Our target was a protein from the Leotiomyceta fungi, the NADH:ubiquinone oxidoreductase intermediate-associated protein 30 domain-containing protein. Its binding site spanned a patch of strands, the loops around it and a helix near the end of the chain. All the structures and binding effects that follow came from a structure prediction model, and none from laboratory measurement.

The target's sequence was: MVHPIQEQLYLFGGTKPWDATQWTAVDDRVRGGASQSYLLVSPPNSTGHFTGSLDIKTLGGAGFASQKTVFTPALDLSSYEGLAVEIQTANTKTYTLILKDGEDLPKRPDGRLQSTVSWEYDFALKEGDHDVRVVVPWAELKPTYRGRPKDDAEPLDLSKLRNLSIMMRSHFGEQEGDINLTIRSIAAYRFRDGDDESDSEDEVEKEKGSVQDRKPERAGRSWYDCFLDMFRGWR

We began with this 79-residue minibinder: MSEAQKLAKILLEFLEENEEGMDFDDEFFFELAYQLFQKAKEEGIFDFDDEDFLSFLDEFEDLAEALEAIAEAVLEAEE

Computed backbone of the complex, before any changes:
Amino acid sequence: MVHPIQEQLYLFGGTKPWDATQWTAVDDRVRGGASQSYLLVSPPNSTGHFTGSLDIKTLGGAGFASQKTVFTPALDLSSYEGLAVEIQTANTKTYTLILKDGEDLPKRPDGRLQSTVSWEYDFALKEGDHDVRVVVPWAELKPTYRGRPKDDAEPLDLSKLRNLSIMMRSHFGEQEGDINLTIRSIAAYRFRDGDDESDSEDEVEKEKGSVQDRKPERAGRSWYDCFLDMFRGWR
Amino acid sequence: MSEAQKLAKILLEFLEENEEGMDFDDEFFFELAYQLFQKAKEEGIFDFDDEDFLSFLDEFEDLAEALEAIAEAVLEAEE
């Protein structure tokens, strides 16, 4: 019997050689800061190696390091079902894929970018794993805004994907140190005609690192004025 | 300077040097603000709990602005 055929559009790796110039480090570097990341491309451009070091001590217990690629023009993946990341090797750290959609909002008067919702997926390999395929259905991306879950976010606009980031972050001091993730490919996938085997939920048998248990947001407080007065009272 | 005040100074310099390309509402900036708040609380500079901190963050357009406000208050709390 013919099974559904998986089609892939390679974004990096596979039929689309890795190109380090498409990736930019976005790290927590400061004067004296120490987090630093790289995306190194192996000969013959067959893998991307996210590597470096995450420091949490310089900034008081927090840190992040990331590699960001910007889609120009915006990428339309609306006919696909998710991303597939083929990992050659990695350490056991938790890594985060982050997608953003739409356009940048107008800059603030002070020149800063306005925040937009981030669509995130955490994953980690087990010790000894290699050649692991991490499948990320669009529905498993979690929206965040202002450091907290944003469950009421508008759906991700798959027709206007703006950028993709790969990140290692401290998760409130839970991890630090070596960044080591070697990726063979990142592709969009879909199944043709006749649907796939039973349910896509069957992929949940893979172990996933999740940090969705972060603290919830708060209701506003009538004593905000007292809090602000405390700041001013120290003047 | 106290340890909270040293950290506040470092974080203000970080924000000035790392403005481009940063998502100022990312979880990282939430974590920075919380760590500074906790350190200042341990030193007696602040007397508010975590719920009050979260409510304070919502008064700002982004987390970097909130972090700047906390850091400035910490630096001014030498009295």

At the outset, the binder's first two helices lay against target L59, and its acidic residues paired with target arginines, including R108, R146 and R148. Binder F48 and F56 reached the aromatic residues of the target's late helix.

The first candidate carried M22N, and its predicted binding showed a gain over the starting design. In the loop after the binder's first helix, methionine had rested on target F64. Asparagine only grazed target R112 and L113, while binder D25 took up contact with F64 and binder E61 gained a backbone hydrogen bond to target R146. The benefit may have come from this resettling of other residues. We carried N22 forward.

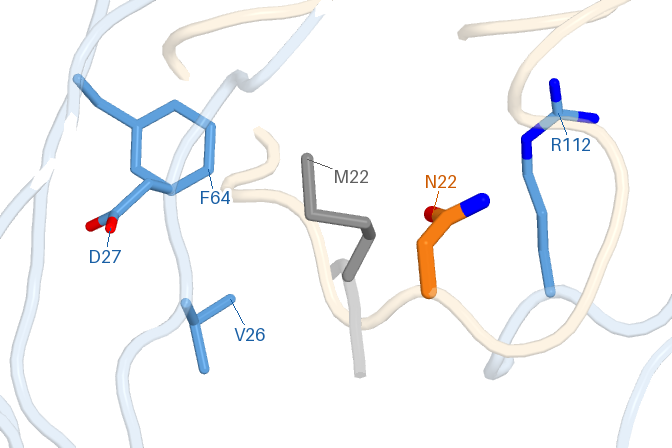
M22N near target V26, D27, F64 and R112, with the old side chain in gray, the new one in orange and target residues in blue. In every panel, a dashed line is a polar contact in that particular model; the discussion ignores those that don't recur across predictions.

The S55F variant was predicted to lose a great deal of affinity. Serine, in the third helix, had no lasting contact with the target in the best design so far. Phenylalanine reached target W223, but binder G21 lost its backbone hydrogen bond to target G111, and binder D62 stopped leaning on R108. Accommodating the ring probably cost more than it returned.

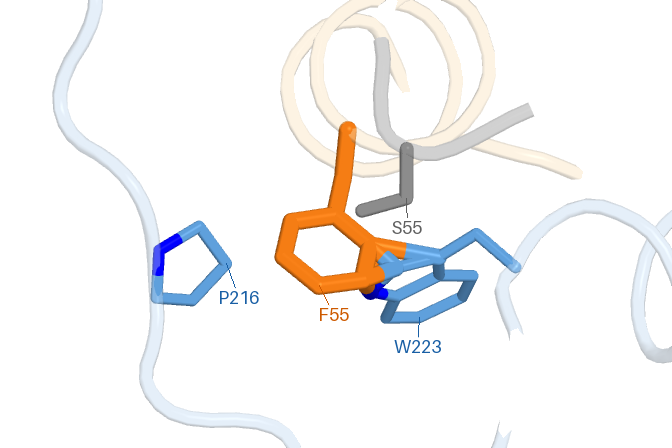
S55F beside target P216 and W223.

Next, the binder was changed by F30Y, E59A and E76K together. What followed for predicted binding was severe impairment, and the binder could no longer be placed reliably. Binder F30 had lain against target R148 and F172, E59 against W223, and E76 faintly against F231. The mutations added a hydroxyl, shortened a side chain and reversed a charge, but we could not single out a cause.

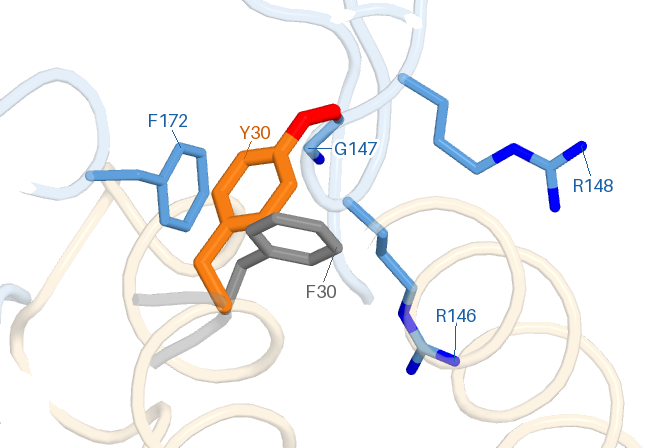
F30Y with target R146, G147, R148 and F172.

When binding was computed for L11Q, the result was a loss relative to the best design so far. This first-helix leucine had sat against target L59. Glutamine hydrogen-bonded to that residue's backbone instead, and binder E31 lost its bond to target G173. A polar link was apparently a poor exchange for contact between leucines.

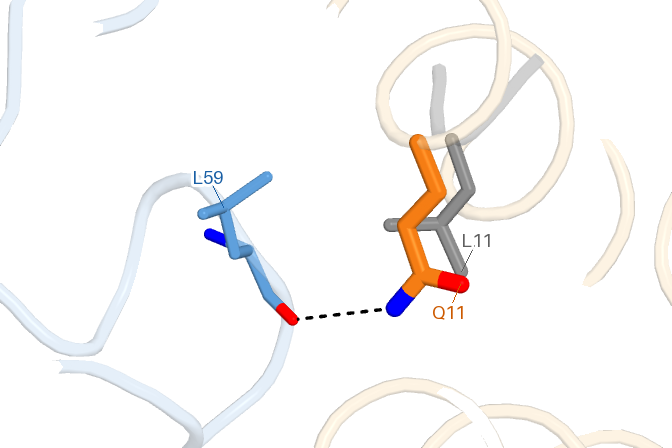
L11Q beside target L59.

The D62V variant was expected to bind far more weakly, and gave no dependable arrangement of the complex. The aspartate, in the loop before the fourth helix, had formed a salt bridge with target R108, although it also lay near the like charge of D110. Valine offered neither charge nor a hydrogen-bonding group, which likely suited these polar surroundings badly.

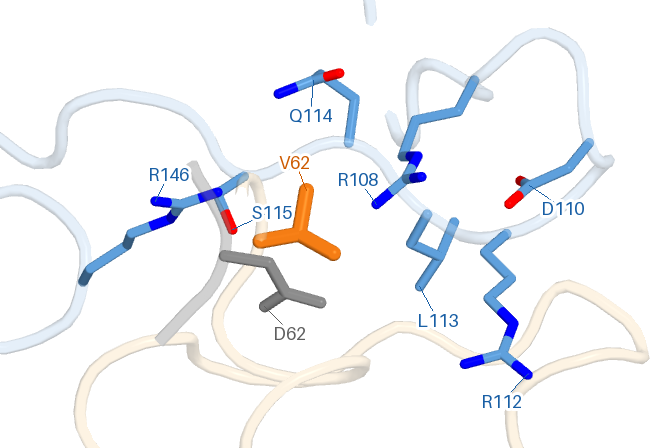
D62V among target R108, D110, R112 and R146.

Then came E78D, near the binder's tail, and with it a large drop in predicted binding. Neither acid made persistent contact with the target, yet the binder moved. The contacts did not explain this result.

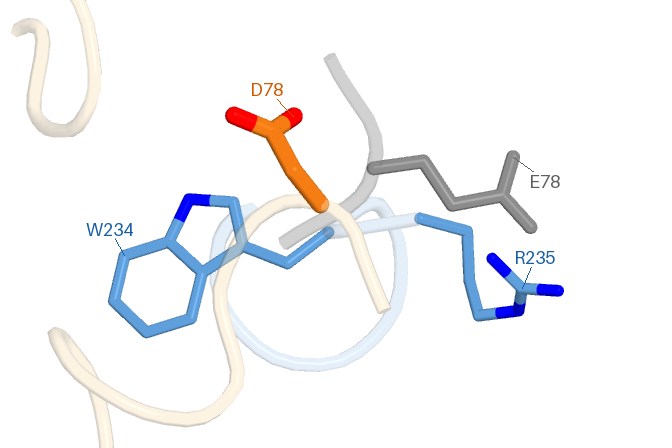
E78D near target W234 and R235.

For the L15M candidate, the modelled result was weaker binding than the best design so far. Both side chains, in the first helix, merely brushed target R112. Elsewhere some contacts formed, while binder D25 left target F64 and E31 lost its bond to G173. Any effect of the more flexible methionine was probably indirect.

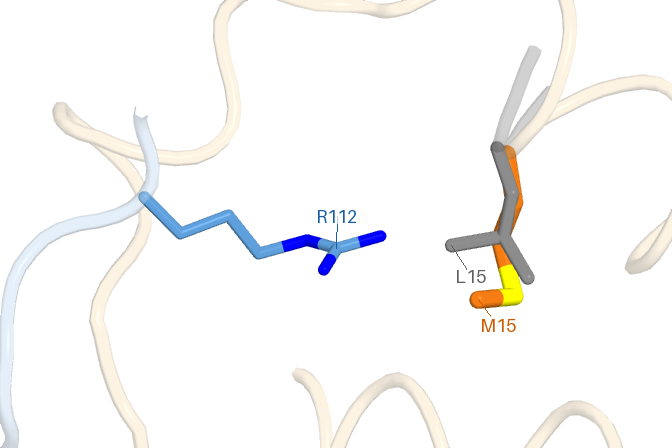
L15M near target R112.

The F28L variant was predicted to gain affinity. In the second helix, phenylalanine had touched target D28, L59, A62, G63 and F64. Leucine kept L59, A62 and F64, and the binder settled into a new position, with N22 against target V26 and F24 against V26 and I98. A smaller hydrophobic side chain seemed to let the preceding loop reach the target's strands. This became the best design so far.

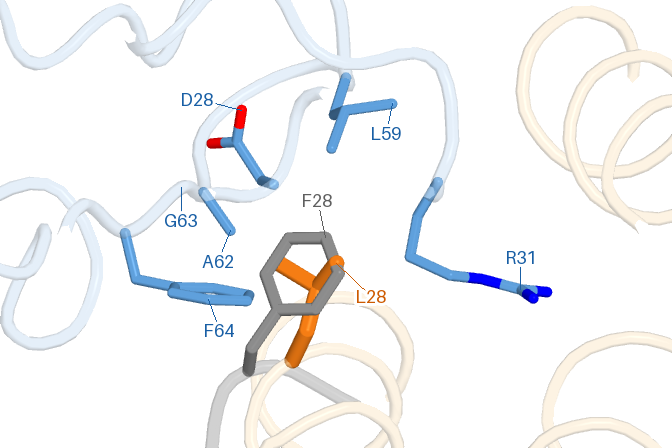
F28L with target D28, R31, L59, A62, G63 and F64.

We then came to D26Y, which impaired computed binding heavily and left the binder's placement uncertain. Near the start of the second helix, the aspartate had made a salt bridge with target R108 and a hydrogen bond to S115, while lying against R146. A bulky, neutral ring was presumably a poor substitute for a small acid among arginines.

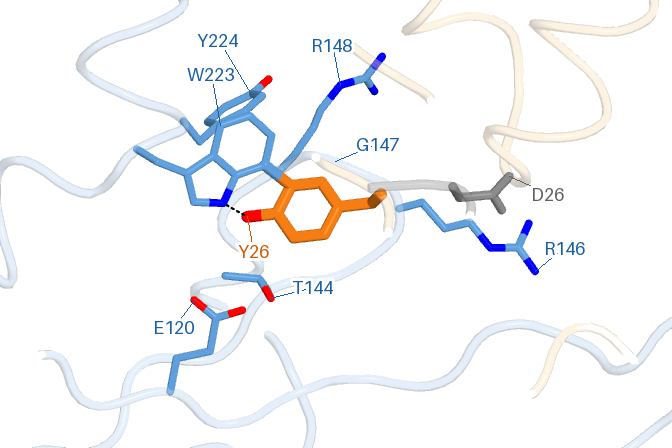
D26Y with target E120, R146, G147, R148 and W223.

Binding was modelled for F24K, and it fell short of the best design so far. This loop phenylalanine had covered target V26, F64, I98 and M167, a hydrophobic patch on the strands. Lysine retained only F64 and M167, and salt bridges gained elsewhere did not compensate. The patch likely preferred a ring to a flexible, charged chain.

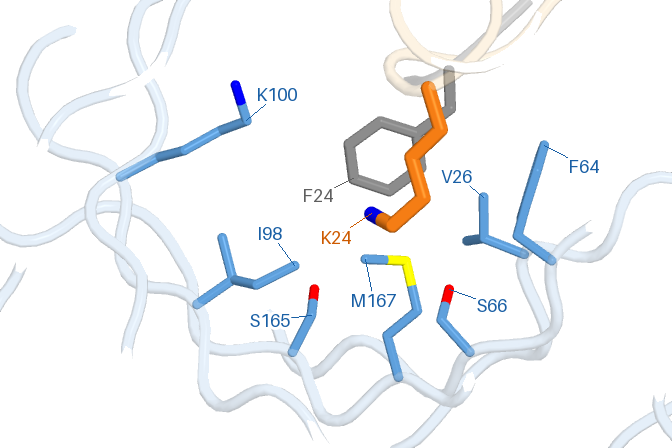
F24K facing target V26, F64, I98, K100 and M167.

The candidate combining E27M, D50E and D62Y was predicted to gain affinity. Binder E27, in the second helix, had lain against target R146 and G147. With the binder repositioned, methionine kept G147 and reached F64, M167 and R169, extending the hydrophobic contact beside binder F24. E50 just skimmed target V211 and D213, where aspartate had made no regular contact.

At position 62, tyrosine gave up the aspartate's salt bridges to target R108 and R112 but lay against both arginines. It also replaced the like-charge encounter with D110 by a hydrogen bond, something valine could not have done. No mutation could be credited alone, and all three went forward.

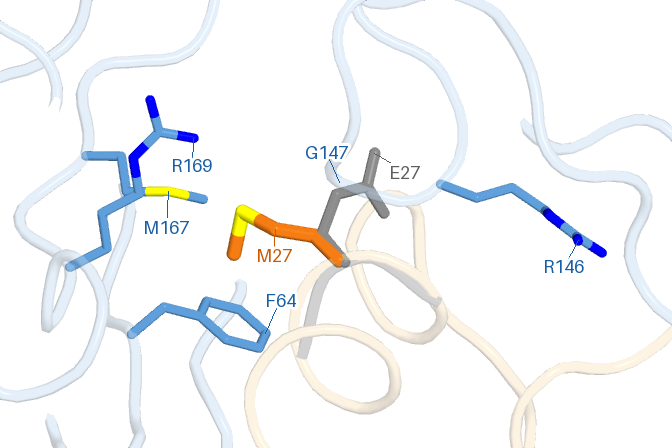
E27M with target F64, R146, G147, M167 and R169, the old binder being overlaid on the new pose.

The binder was next changed by N18H, D23E and F24H, with essentially no net effect on predicted binding. Position 18 stayed clear of the target, and E23 preserved the aspartate's salt bridge to target K68. The binder moved, and H24 held target V26, F64 and M167 while losing I98 and S165. Histidine's ring may have stood in for phenylalanine, though its companions could have masked a cost. We kept the previous design.

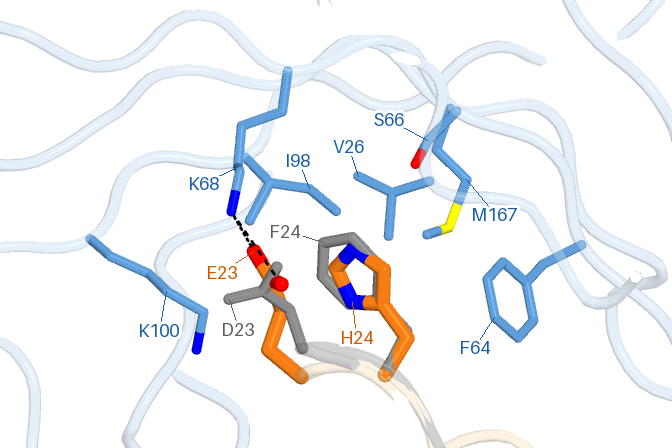
F24H and D23E with target V26, F64, K68, I98 and M167.

For L63S, the computed result was a loss against the best design so far. Leucine, at the start of the fourth helix, had rested on target R146. Serine lost that contact, and the backbone hydrogen bonds from binder L57 and F60 to R146 also disappeared. The leucine probably helped hold this arginine against the binder's backbone.

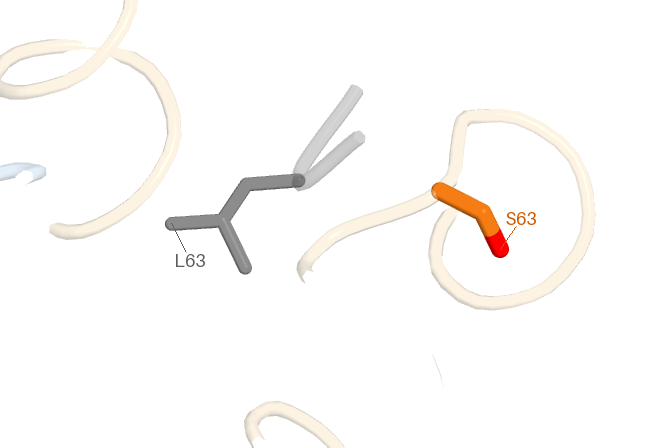
L63S with the old binder overlaid on the new pose and no target residue near enough to draw.

The A69V variant was expected to keep about the same affinity. In the fourth helix, alanine had only brushed target F227, and valine met it more fully. The extra hydrophobic contact brought no clear benefit, so alanine stayed.

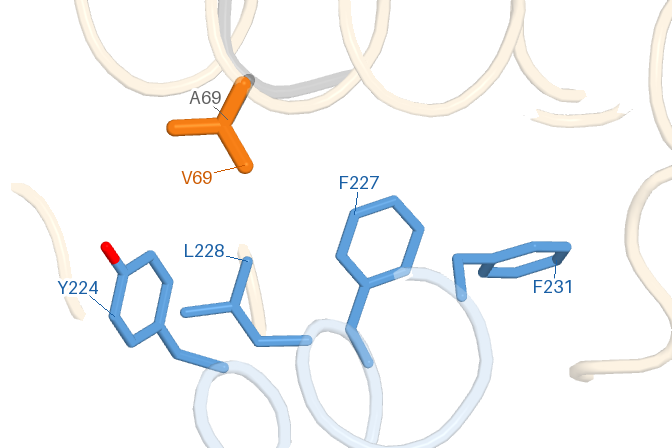
A69V facing target Y224, F227, L228 and F231.

With Q38N, in the second helix, predicted binding was again essentially unchanged. Neither amide consistently touched the target, which probably explained why shortening it mattered little. Glutamine stayed.

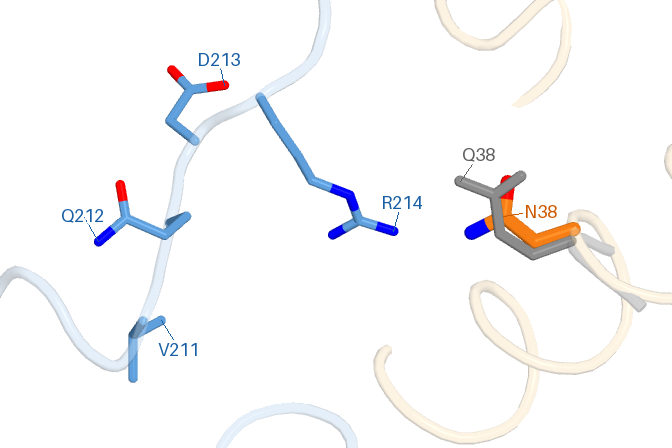
Q38N near target V211, Q212, D213 and R214.

Binding was computed for F56I, E59A and Y62D together, and the result was a large loss, with no trustworthy placement of the binder. Binder F56 had lain against target Y224 and F227, Y62 had engaged R108, R112 and D110, and E59 had no stable contact. Losing the aromatic rings was a plausible cause, but aspartate had served at position 62 before, and E59A had also appeared in another heavily impaired combination. The cause remained unresolved.

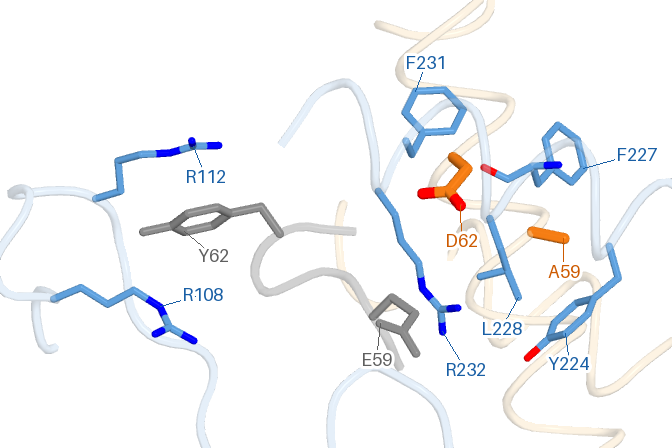
Y62D and E59A with target R108, R112, Y224, F227 and F231, the variant being overlaid on the earlier design's pose.

The F60L variant was predicted to lose affinity. This loop position kept its backbone hydrogen bond to target R146, but the binder moved, and its D23, F24 and E61 eased away from target K68, S165 and R108, respectively. The ring may have supported the binder's own shape.

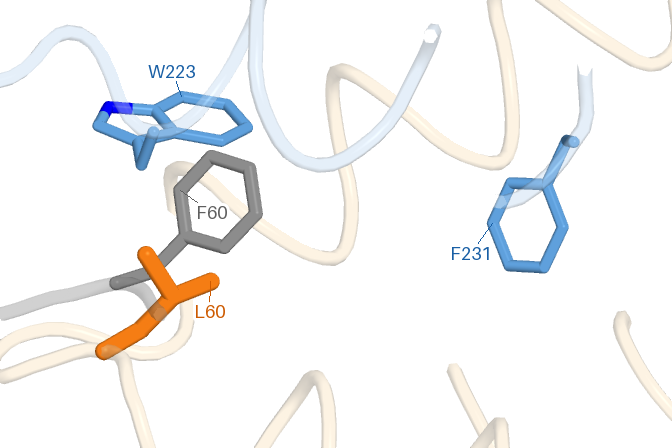
F60L near target W223 and F231.

The best design overall therefore carried M22N, E27M, F28L, D50E and D62Y. It was predicted to bind far better than the starting design, with a confidently modelled interface.

Its sequence was: MSEAQKLAKILLEFLEENEEGNDFDDMLFFELAYQLFQKAKEEGIFDFDEEDFLSFLDEFEYLAEALEAIAEAVLEAEE

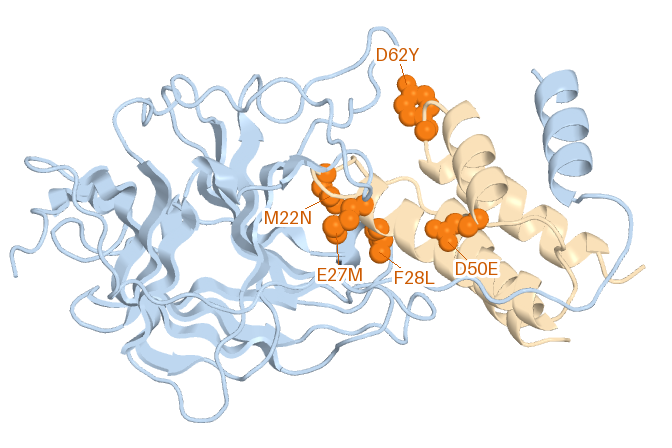
The final complex, with the target in pale blue, the binder in pale orange and side chains that differ from the start as orange spheres.

So what did this target want? The predictions favored hydrophobic coverage of its strands around V26, F64, I98 and M167, supplied by a ring at binder position 24 and by M27, although that methionine was never tested alone. They preferred leucine to phenylalanine at 28, asparagine to methionine at 22, and leucine to glutamine at 11. The best design also held target F172 through binder F30 and E31, and Y224 and F227 through binder F56.

Around the target's arginines, the predictions favored a small acid at binder position 26, leucine at 63 against R146, and phenylalanine retained at 60. Position 62 appeared to need a side chain capable of polar interactions, as aspartate and tyrosine were. They argued against lysine at 24, valine at 62 and bulky rings at 26 or 55, and even conservative mutations at 15 and 78, with little or no target contact, carried a predicted cost.